# A minibinder for a type I restriction-modification specificity protein

The target is a protein from Enterobacterales that contains a type I restriction-modification DNA specificity domain. Its site has two parts: a largely nonpolar loop at the start of the chain, and the following helical segment, which mixes nonpolar and charged side chains.

Target sequence: MKISIPLPSLSEQKKIAYEEGIKENMRKLQDNLSAPVIDTGSEINVAGFSDKHLLTEENGWEPPAGELIDAWFTQFKRAFPEYNSDKKLGYLLGMVGSNTDRRIRTFRTGERPIPYGVWRRFLVITGRVNQEILEVKGFFVD

Starting binder, 89 residues: SEAERLRRLARELEAQAREVRDAGYRAIEALGSSPGGQVAKKRLRKVLIYLARKHHAAFAEAVRRGDPDEAIKTGLEVEVLADLIEALQ

A model of the two together, with the target as the first chain:
Amino acid sequence: MKISIPLPSLSEQKKIAYEEGIKENMRKLQDNLSAPVIDTGSEINVAGFSDKHLLTEENGWEPPAGELIDAWFTQFKRAFPEYNSDKKLGYLLGMVGSNTDRRIRTFRTGERPIPYGVWRRFLVITGRVNQEILEVKGFFVD
Amino acid sequence: SEAERLRRLARELEAQAREVRDAGYRAIEALGSSPGGQVAKKRLRKVLIYLARKHHAAFAEAVRRGDPDEAIKTGLEVEVLADLIEALQ
């Protein structure tokens, strides 16, 4: 009788790690159902703005107006002190680089359209849309 | 006696478990601290957690059917896995 902890092959290890990652993501998605409802009051009437910024890219997405971005970013920063600057908010949304705060300001003023991916991430973390689940077309061998 | 046999088996398996654990620590250290090494460590940690659940299920089954040899073996394997998982935090 012998102590034996055989490691699976590198290919099998990747499959196991992928499956374990899916399980953790399912747990995190379930936890999101308990996220708090945050009502800090509206500074704009959203009915006056197009809702096409809520669509996915393949369904006719258009960037929101700067005034809408400004209102919703202000609302978020007011609710979460750890993200109470455009730079911190930009990093939360996946932006990188030293000019992040300036880029966020150009979106809020309407000078430049907010990129789909940055806006979508904001919509997801504020609970306005579900996170998109991409189809895995296959597990490619390196 | 049966008790003496089981104590001898436990001592033999404990010595083997220490060797496997020490080899595991060396393997973890060999992955290094580079970005590629950190990715490999995160993957390995998930695999070890999966293996720990599998070996713990084997332990629970061995206890249920009254197989002390298998229970000692699988219990020590779970302990090794727990130590290696902790080392990867």

All structures and changes in binding described here come from prediction, not measurement.

Helices 1 and 3 of the starting binder hold the loop, surrounding target Met1, Ile3 and Ile5, while binder Gln16 and Glu77 hydrogen-bond to its backbone. Helix 2 lies along the target's helical segment. Below, residues belong to the binder unless marked as the target's. Each variant is made from the best design so far, called the parent sequence.

## Helix 2 and the target's helical segment

The first variant combines Lys46Leu, Leu48Ala and Arg53Lys, and is predicted to strengthen binding. Leu46 keeps the lysine's contacts with target Ala17 and Glu20 and adds target Gly21, a patch whose small residues may suit a nonpolar partner. Lys53 forms a salt bridge with target Glu20, where arginine had no stable contact. Ala48 gives up a marginal contact with target Leu7, while Arg43 gains a hydrogen bond to target Gln13. The credit cannot be divided, and all three replacements enter the parent sequence.

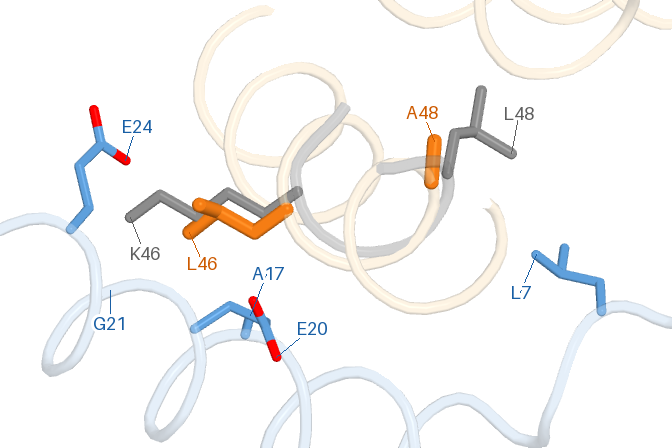
Lys46Leu and Leu48Ala near target Leu7, Ala17, Glu20 and Gly21, with old side chains gray, new ones orange and target residues blue. Here and below, any dashes link polar atoms that lie close in one sampled model; the text goes by what most predictions agree on, which may be fewer bonds.

Gln16Tyr, Val47Leu and Val80Phe together are predicted to weaken binding greatly. In the parent sequence, Gln16 hydrogen-bonds to the backbone of target Ile3, Val47 sits among target Pro8, Gln13 and Ile16, and Val80 rests on target Ile5. Every replacement adds bulk, so crowding is plausible, but the variant cannot be placed reliably on the target.

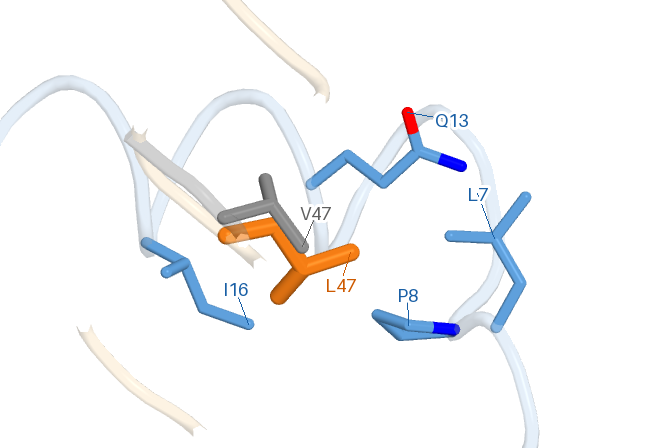
Val47Leu among target Leu7, Pro8, Gln13 and Ile16, with the variant laid onto the parent's pose.

With Leu9Ile, Leu13Gly and Val47Tyr, predicted binding is much weaker. No dependable complex emerges. Glycine removes the side chain that covered target Met1, Lys2 and Ile3 and may loosen helix 1, where Leu9 also met target Met1. Tyrosine may be too large for the valine's place.

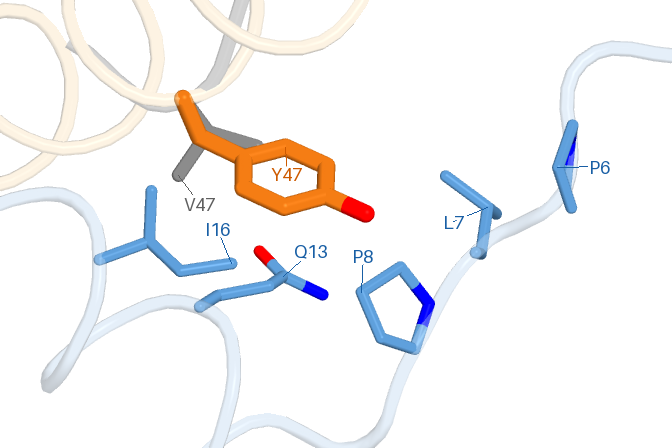
Val47Tyr beside target Pro8, Gln13 and Ile16.

## The loop backbone and neighboring contacts

A variant carrying Gln16Glu, Ala17Leu and Ile49His is predicted to weaken binding sharply. Glu16 retains the backbone hydrogen bond to target Ile3 but loses contact with target Lys2. Leu17 only grazes target Ile3, which alanine packed against, and Leu76 loses it too, suggesting a disturbed fit around that isoleucine. His49 makes no lasting contact.

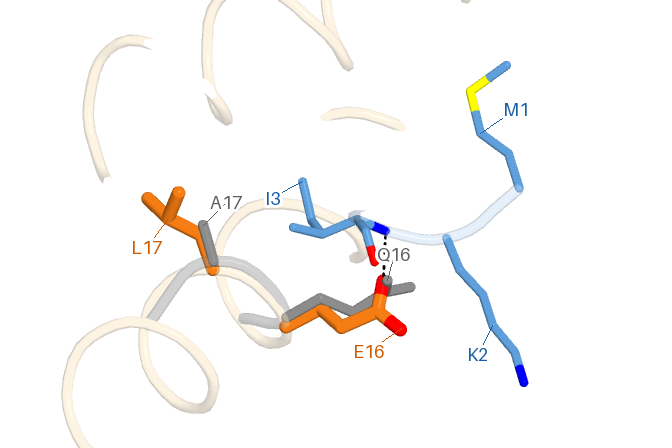
Gln16Glu and Ala17Leu beside target Met1, Lys2 and Ile3.

Leu46Gln, Glu77Tyr and Leu81Gln bring a large predicted weakening. The bound arrangement is uncertain, leaving only the old contacts as a guide. Polar amides replace the leucines that covered target Ala17 and Ile5, and tyrosine may be unable to reproduce Glu77's hydrogen bond to the backbone of target Ser4.

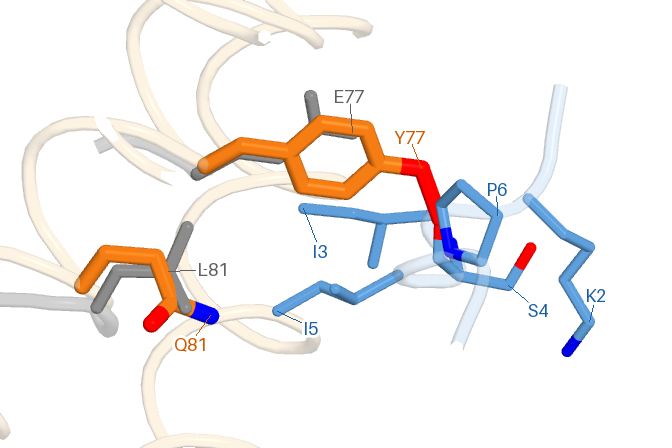
Glu77Tyr and Leu81Gln along target Ile3, Ser4 and Ile5.

The combination of Leu31Ile, Arg43Gln and Lys73Glu is predicted to weaken binding. Arg43 spans target Leu10, Gln13, Lys14 and Ala17, whereas the shorter glutamine reaches only the alanine and loses the hydrogen bond to target Gln13. Glu73 still meets target Met1 and Lys2, and position 31 stays out of contact. Lost reach at position 43 is thus a likely contributor.

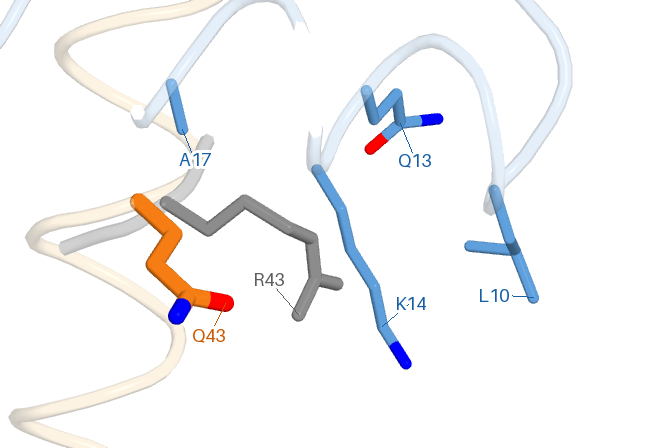
Arg43Gln facing target Leu10, Gln13, Lys14 and Ala17.

When Gln16Phe, Val47Leu and His55Gln are combined, binding is predicted to weaken greatly. The variant has no trustworthy placement. Phenylalanine's side chain cannot hydrogen-bond to the backbone of target Ile3, leucine may crowd the space beside target Pro8, and Gln55 replaces a ring that lay against target Ile5.

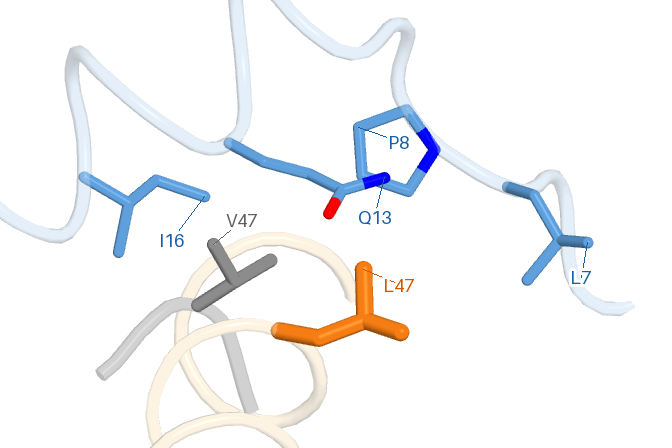
Val47Leu with target Leu7, Pro8, Gln13 and Ile16.

Leu13Glu, Tyr50Leu and Glu77Gly are also expected to weaken binding severely. Without a reliable complex, the reasons are tentative. Glu13 puts charge where leucine covered target Met1 and Ile3, Leu50 removes the ring lying on target Ile16 and Glu20, and Gly77 has no side chain to reach the backbone of target Ser4.

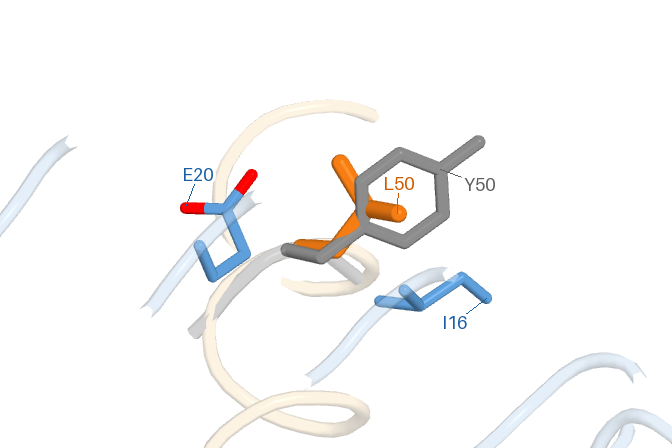
Tyr50Leu near target Ile16 and Glu20, with the variant laid onto the parent's pose.

## The edges of the interface

For Glu70Tyr, Lys73Asp and Leu81Val, the prediction is weaker binding. Tyr70 merely brushes target Met1, as glutamate did. The short Asp73 keeps target Met1 but loses target Lys2, while Val81 still meets target Ile5. On helix 2, Arg43 lets go of target Leu10 and Gln13, so changes in helix 3 may alter how the whole binder sits.

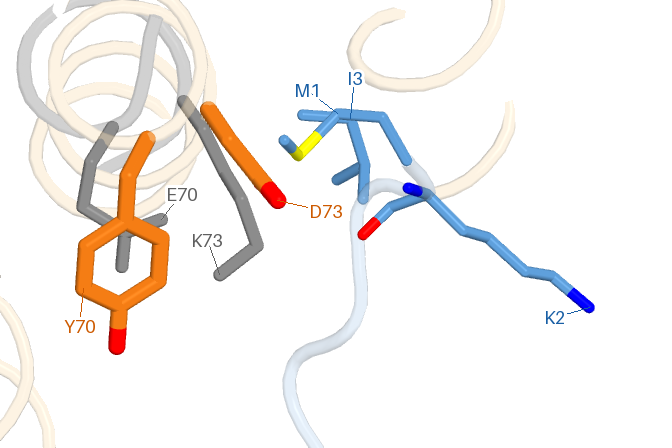
Lys73Asp and Glu70Tyr near target Met1, Lys2 and Ile3.

Gln16Met, Leu46Met and Leu51Met are predicted to weaken binding substantially. Met51 packs against target Ile5 and Pro8, which leucine only skimmed. However, Met16 lacks the backbone hydrogen bond to target Ile3, Met46 misses target Gly21, and Arg43 loses its bond to target Gln13. The added nonpolar contact apparently cannot make up for these losses.

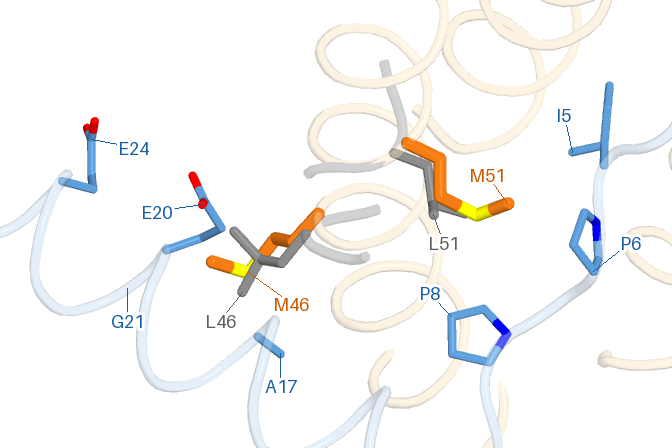
Leu46Met and Leu51Met with target Ile5, Pro8, Ala17, Glu20 and Gly21.

Introducing Gln16Phe, Ile49Arg and Lys53Asn leaves predicted binding far weaker. How this variant would sit is unresolved. It removes both the amide that bonded to the backbone of target Ile3 and the charge that paired with target Glu20. Ile49 had only a marginal contact with that glutamate, so the arginine's part is unclear.

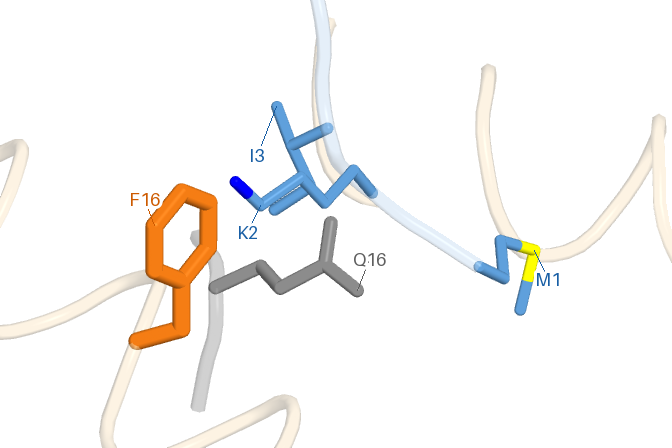
Gln16Phe beside target Met1, Lys2 and Ile3.

Ile49Val, His56Phe and Ala60Arg together are predicted to strengthen binding. Their contacts do not explain why: position 49 grazes target Glu20 before and after, and positions 56 and 60 have no stable target partner. An indirect effect on helix 2 is possible. All three join the parent sequence. In its modelled complex, Arg45 forms a salt bridge with target Glu24, which Leu46 also touches, and Lys53 lies near the like-charged target Arg27.

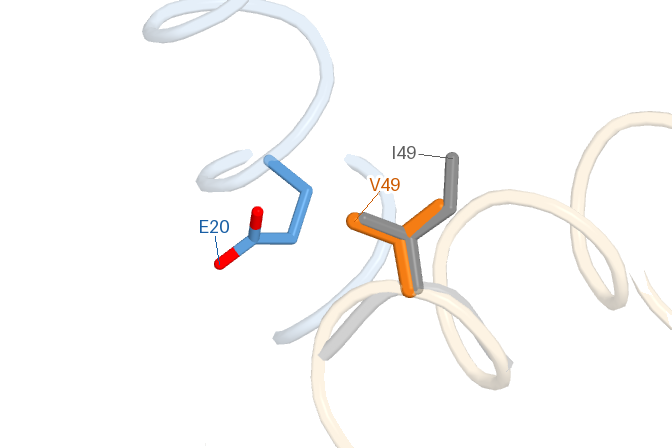
Ile49Val beside target Glu20.

## Charged and polar contacts

With Arg43Asn, Arg45Leu and Tyr50Arg, binding is predicted to weaken greatly. Asn43 touches only target Ala17, giving up target Leu10, Gln13 and Lys14, and Leu45 cannot pair with target Glu24. Arg50 gains salt bridges to target Glu19 and Glu20 but approaches the positive target Lys23. Lys53 meanwhile loses its own bridge, perhaps through competition for the same glutamate.

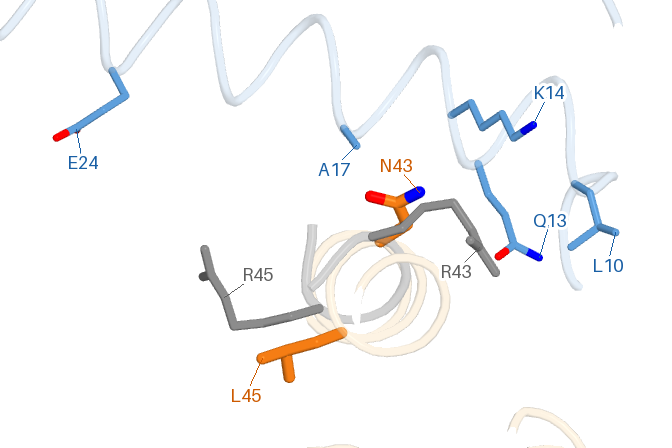
Arg43Asn and Arg45Leu facing target Leu10, Gln13, Lys14, Ala17 and Glu24.

Lys53Arg, Lys73Gln and Glu77Arg give much weaker predicted binding. Arg53 keeps the bridge to target Glu20 but now lies near both target Lys23 and Arg27. Gln73 adds contact with target Ile3 and a hydrogen bond to the backbone of target Lys2. Arg77 still bonds to target Ser4, yet it and binder Ala17 lose target Ile3. Repulsion and altered packing may outweigh the extra bond.

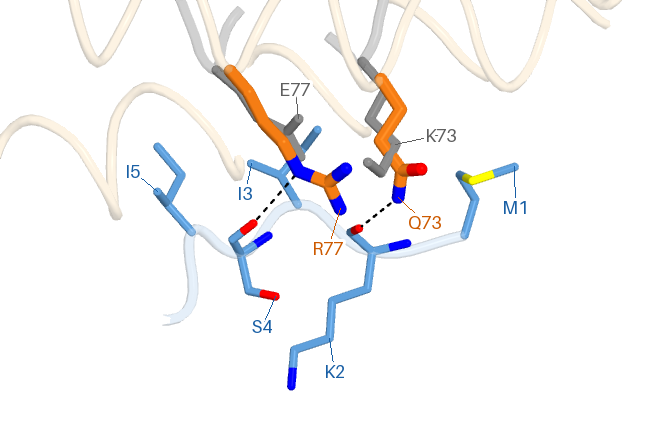
Glu77Arg and Lys73Gln along target Met1 through Ile5.

The variant with Tyr50Arg, Asp69Ile and Leu81Trp is predicted to weaken binding sharply. Arg50 again pairs with target Glu19 and Glu20 while nearing target Lys23. Ile69 stays on target Met1, and Trp81 extends from target Ile5 to target Leu7. Elsewhere, Leu9 loses target Met1 and Leu13 loses target Lys2, which suggests that the loop has shifted.

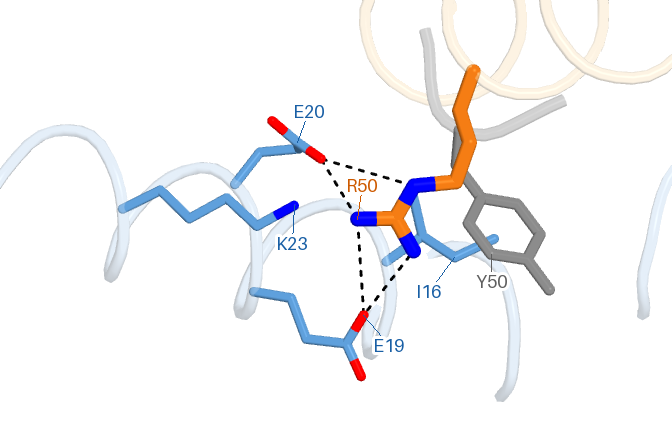
Tyr50Arg among target Ile16, Glu19, Glu20 and Lys23.

## Packing along the helix and loop

Leu44Gln, Leu46Lys and Glu77Met cause a large drop in predicted binding. Gln44 loses the leucine's contact with target Leu7, and the restored Lys46 touches only target Ala17. Met77 hardly reaches the loop and makes no hydrogen bond to target Ser4. Both parts of the site appear more loosely held.

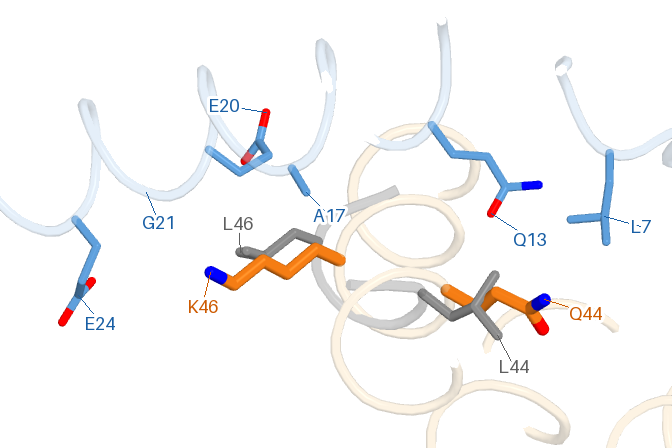
Leu46Lys and Leu44Gln near target Leu7, Gln13, Ala17 and Gly21.

Combining Tyr25Leu, Arg43Gln and Leu46Tyr is predicted to weaken binding severely. Tyr46 keeps much of the leucine's packing and hydrogen-bonds to target Glu24, but Arg45 loses its salt bridge there. Gln43 again reaches only target Ala17, and position 25 remains out of contact. The new hydrogen bond seems a poor exchange for what the arginines supplied.

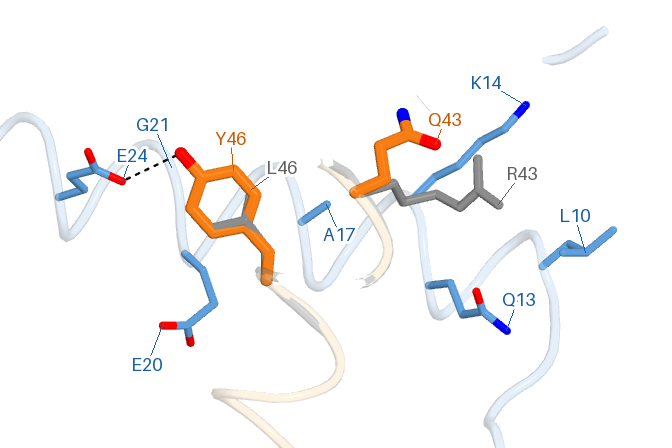
Leu46Tyr and Arg43Gln along target Gln13, Ala17, Gly21 and Glu24.

For Leu13Trp, Arg45Tyr and His55Phe, binding is predicted to weaken. Trp13 retains target Lys2 and Ile3 but loses target Met1, which also leaves Leu9 and Asp69 and meets Gln16 and binder Glu19 instead. The large ring may be displacing the chain's end. Tyr45 gives up the salt bridge to target Glu24, while Phe55 stays against target Ile5.

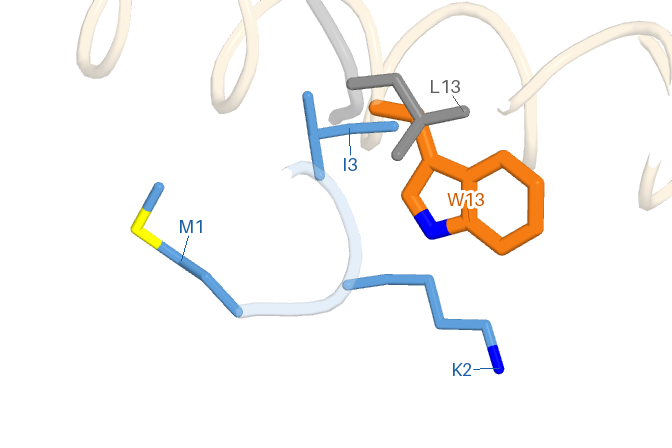
Leu13Trp beside target Met1, Lys2 and Ile3.

Arg43Glu, Leu44Phe and Leu51Ser are predicted to weaken binding greatly. Glu43 forms a salt bridge with target Lys14 but no longer reaches target Leu10 or Gln13. Phe44 keeps target Leu7, and Ser51, like the leucine, has only glancing contact with the loop. Matching a nearby charge may matter less here than arginine's reach, although the other replacements could contribute.

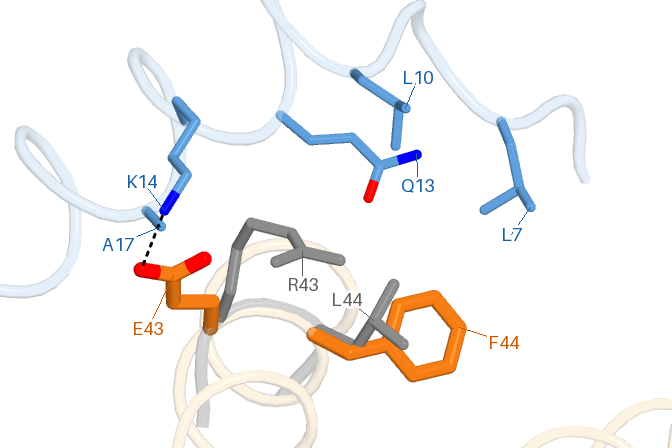
Arg43Glu and Leu44Phe with target Leu7, Leu10, Gln13 and Lys14.

## The whole interface

The best design carries Lys46Leu, Leu48Ala, Ile49Val, Arg53Lys, His56Phe and Ala60Arg, all in helix 2. It is predicted to bind far more strongly than the starting binder, and its interface is modelled with confidence.

Final sequence: SEAERLRRLARELEAQAREVRDAGYRAIEALGSSPGGQVAKKRLRLVAVYLAKKHFAAFREAVRRGDPDEAIKTGLEVEVLADLIEALQ

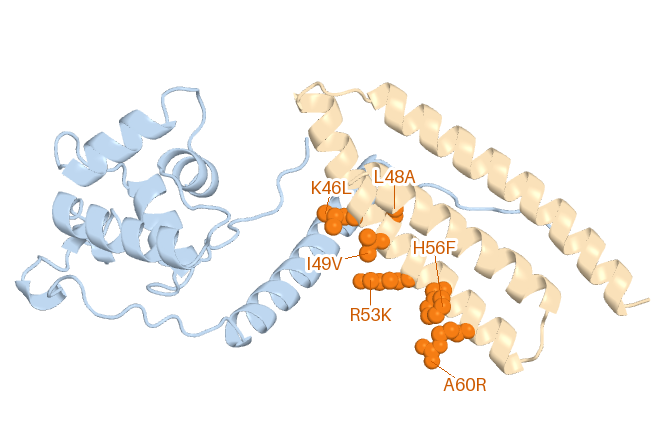
The final complex, with the target pale blue, the binder pale orange and side chains that differ from the start as orange spheres.

Because replacements always come in groups, the preference at any one position is an inference. Along the loop, the predictions favor close, mostly nonpolar packing: Leu9 and Leu13 on target Met1; binder Ala17, Val20 and Leu76 on target Ile3; and His55, Val80 and Leu81 on target Ile5. Within that cover, they favor Gln16 and Glu77 as polar partners for the target backbone.

Toward the helical segment, they favor leucines at 44 and 46, a compact valine at 47 and an aromatic tyrosine at 50. Long, positive side chains border this patch, with Arg43 hydrogen-bonding to target Gln13, Arg45 pairing with target Glu24 and Lys53 pairing with target Glu20.

The predictions disfavor extra bulk at 13, 17 and 47, shorter side chains at 43, and polar substitutes for the interface leucines. They also argue against adding a salt bridge or hydrogen bond that displaces existing contacts or brings positive charge close to target Lys23.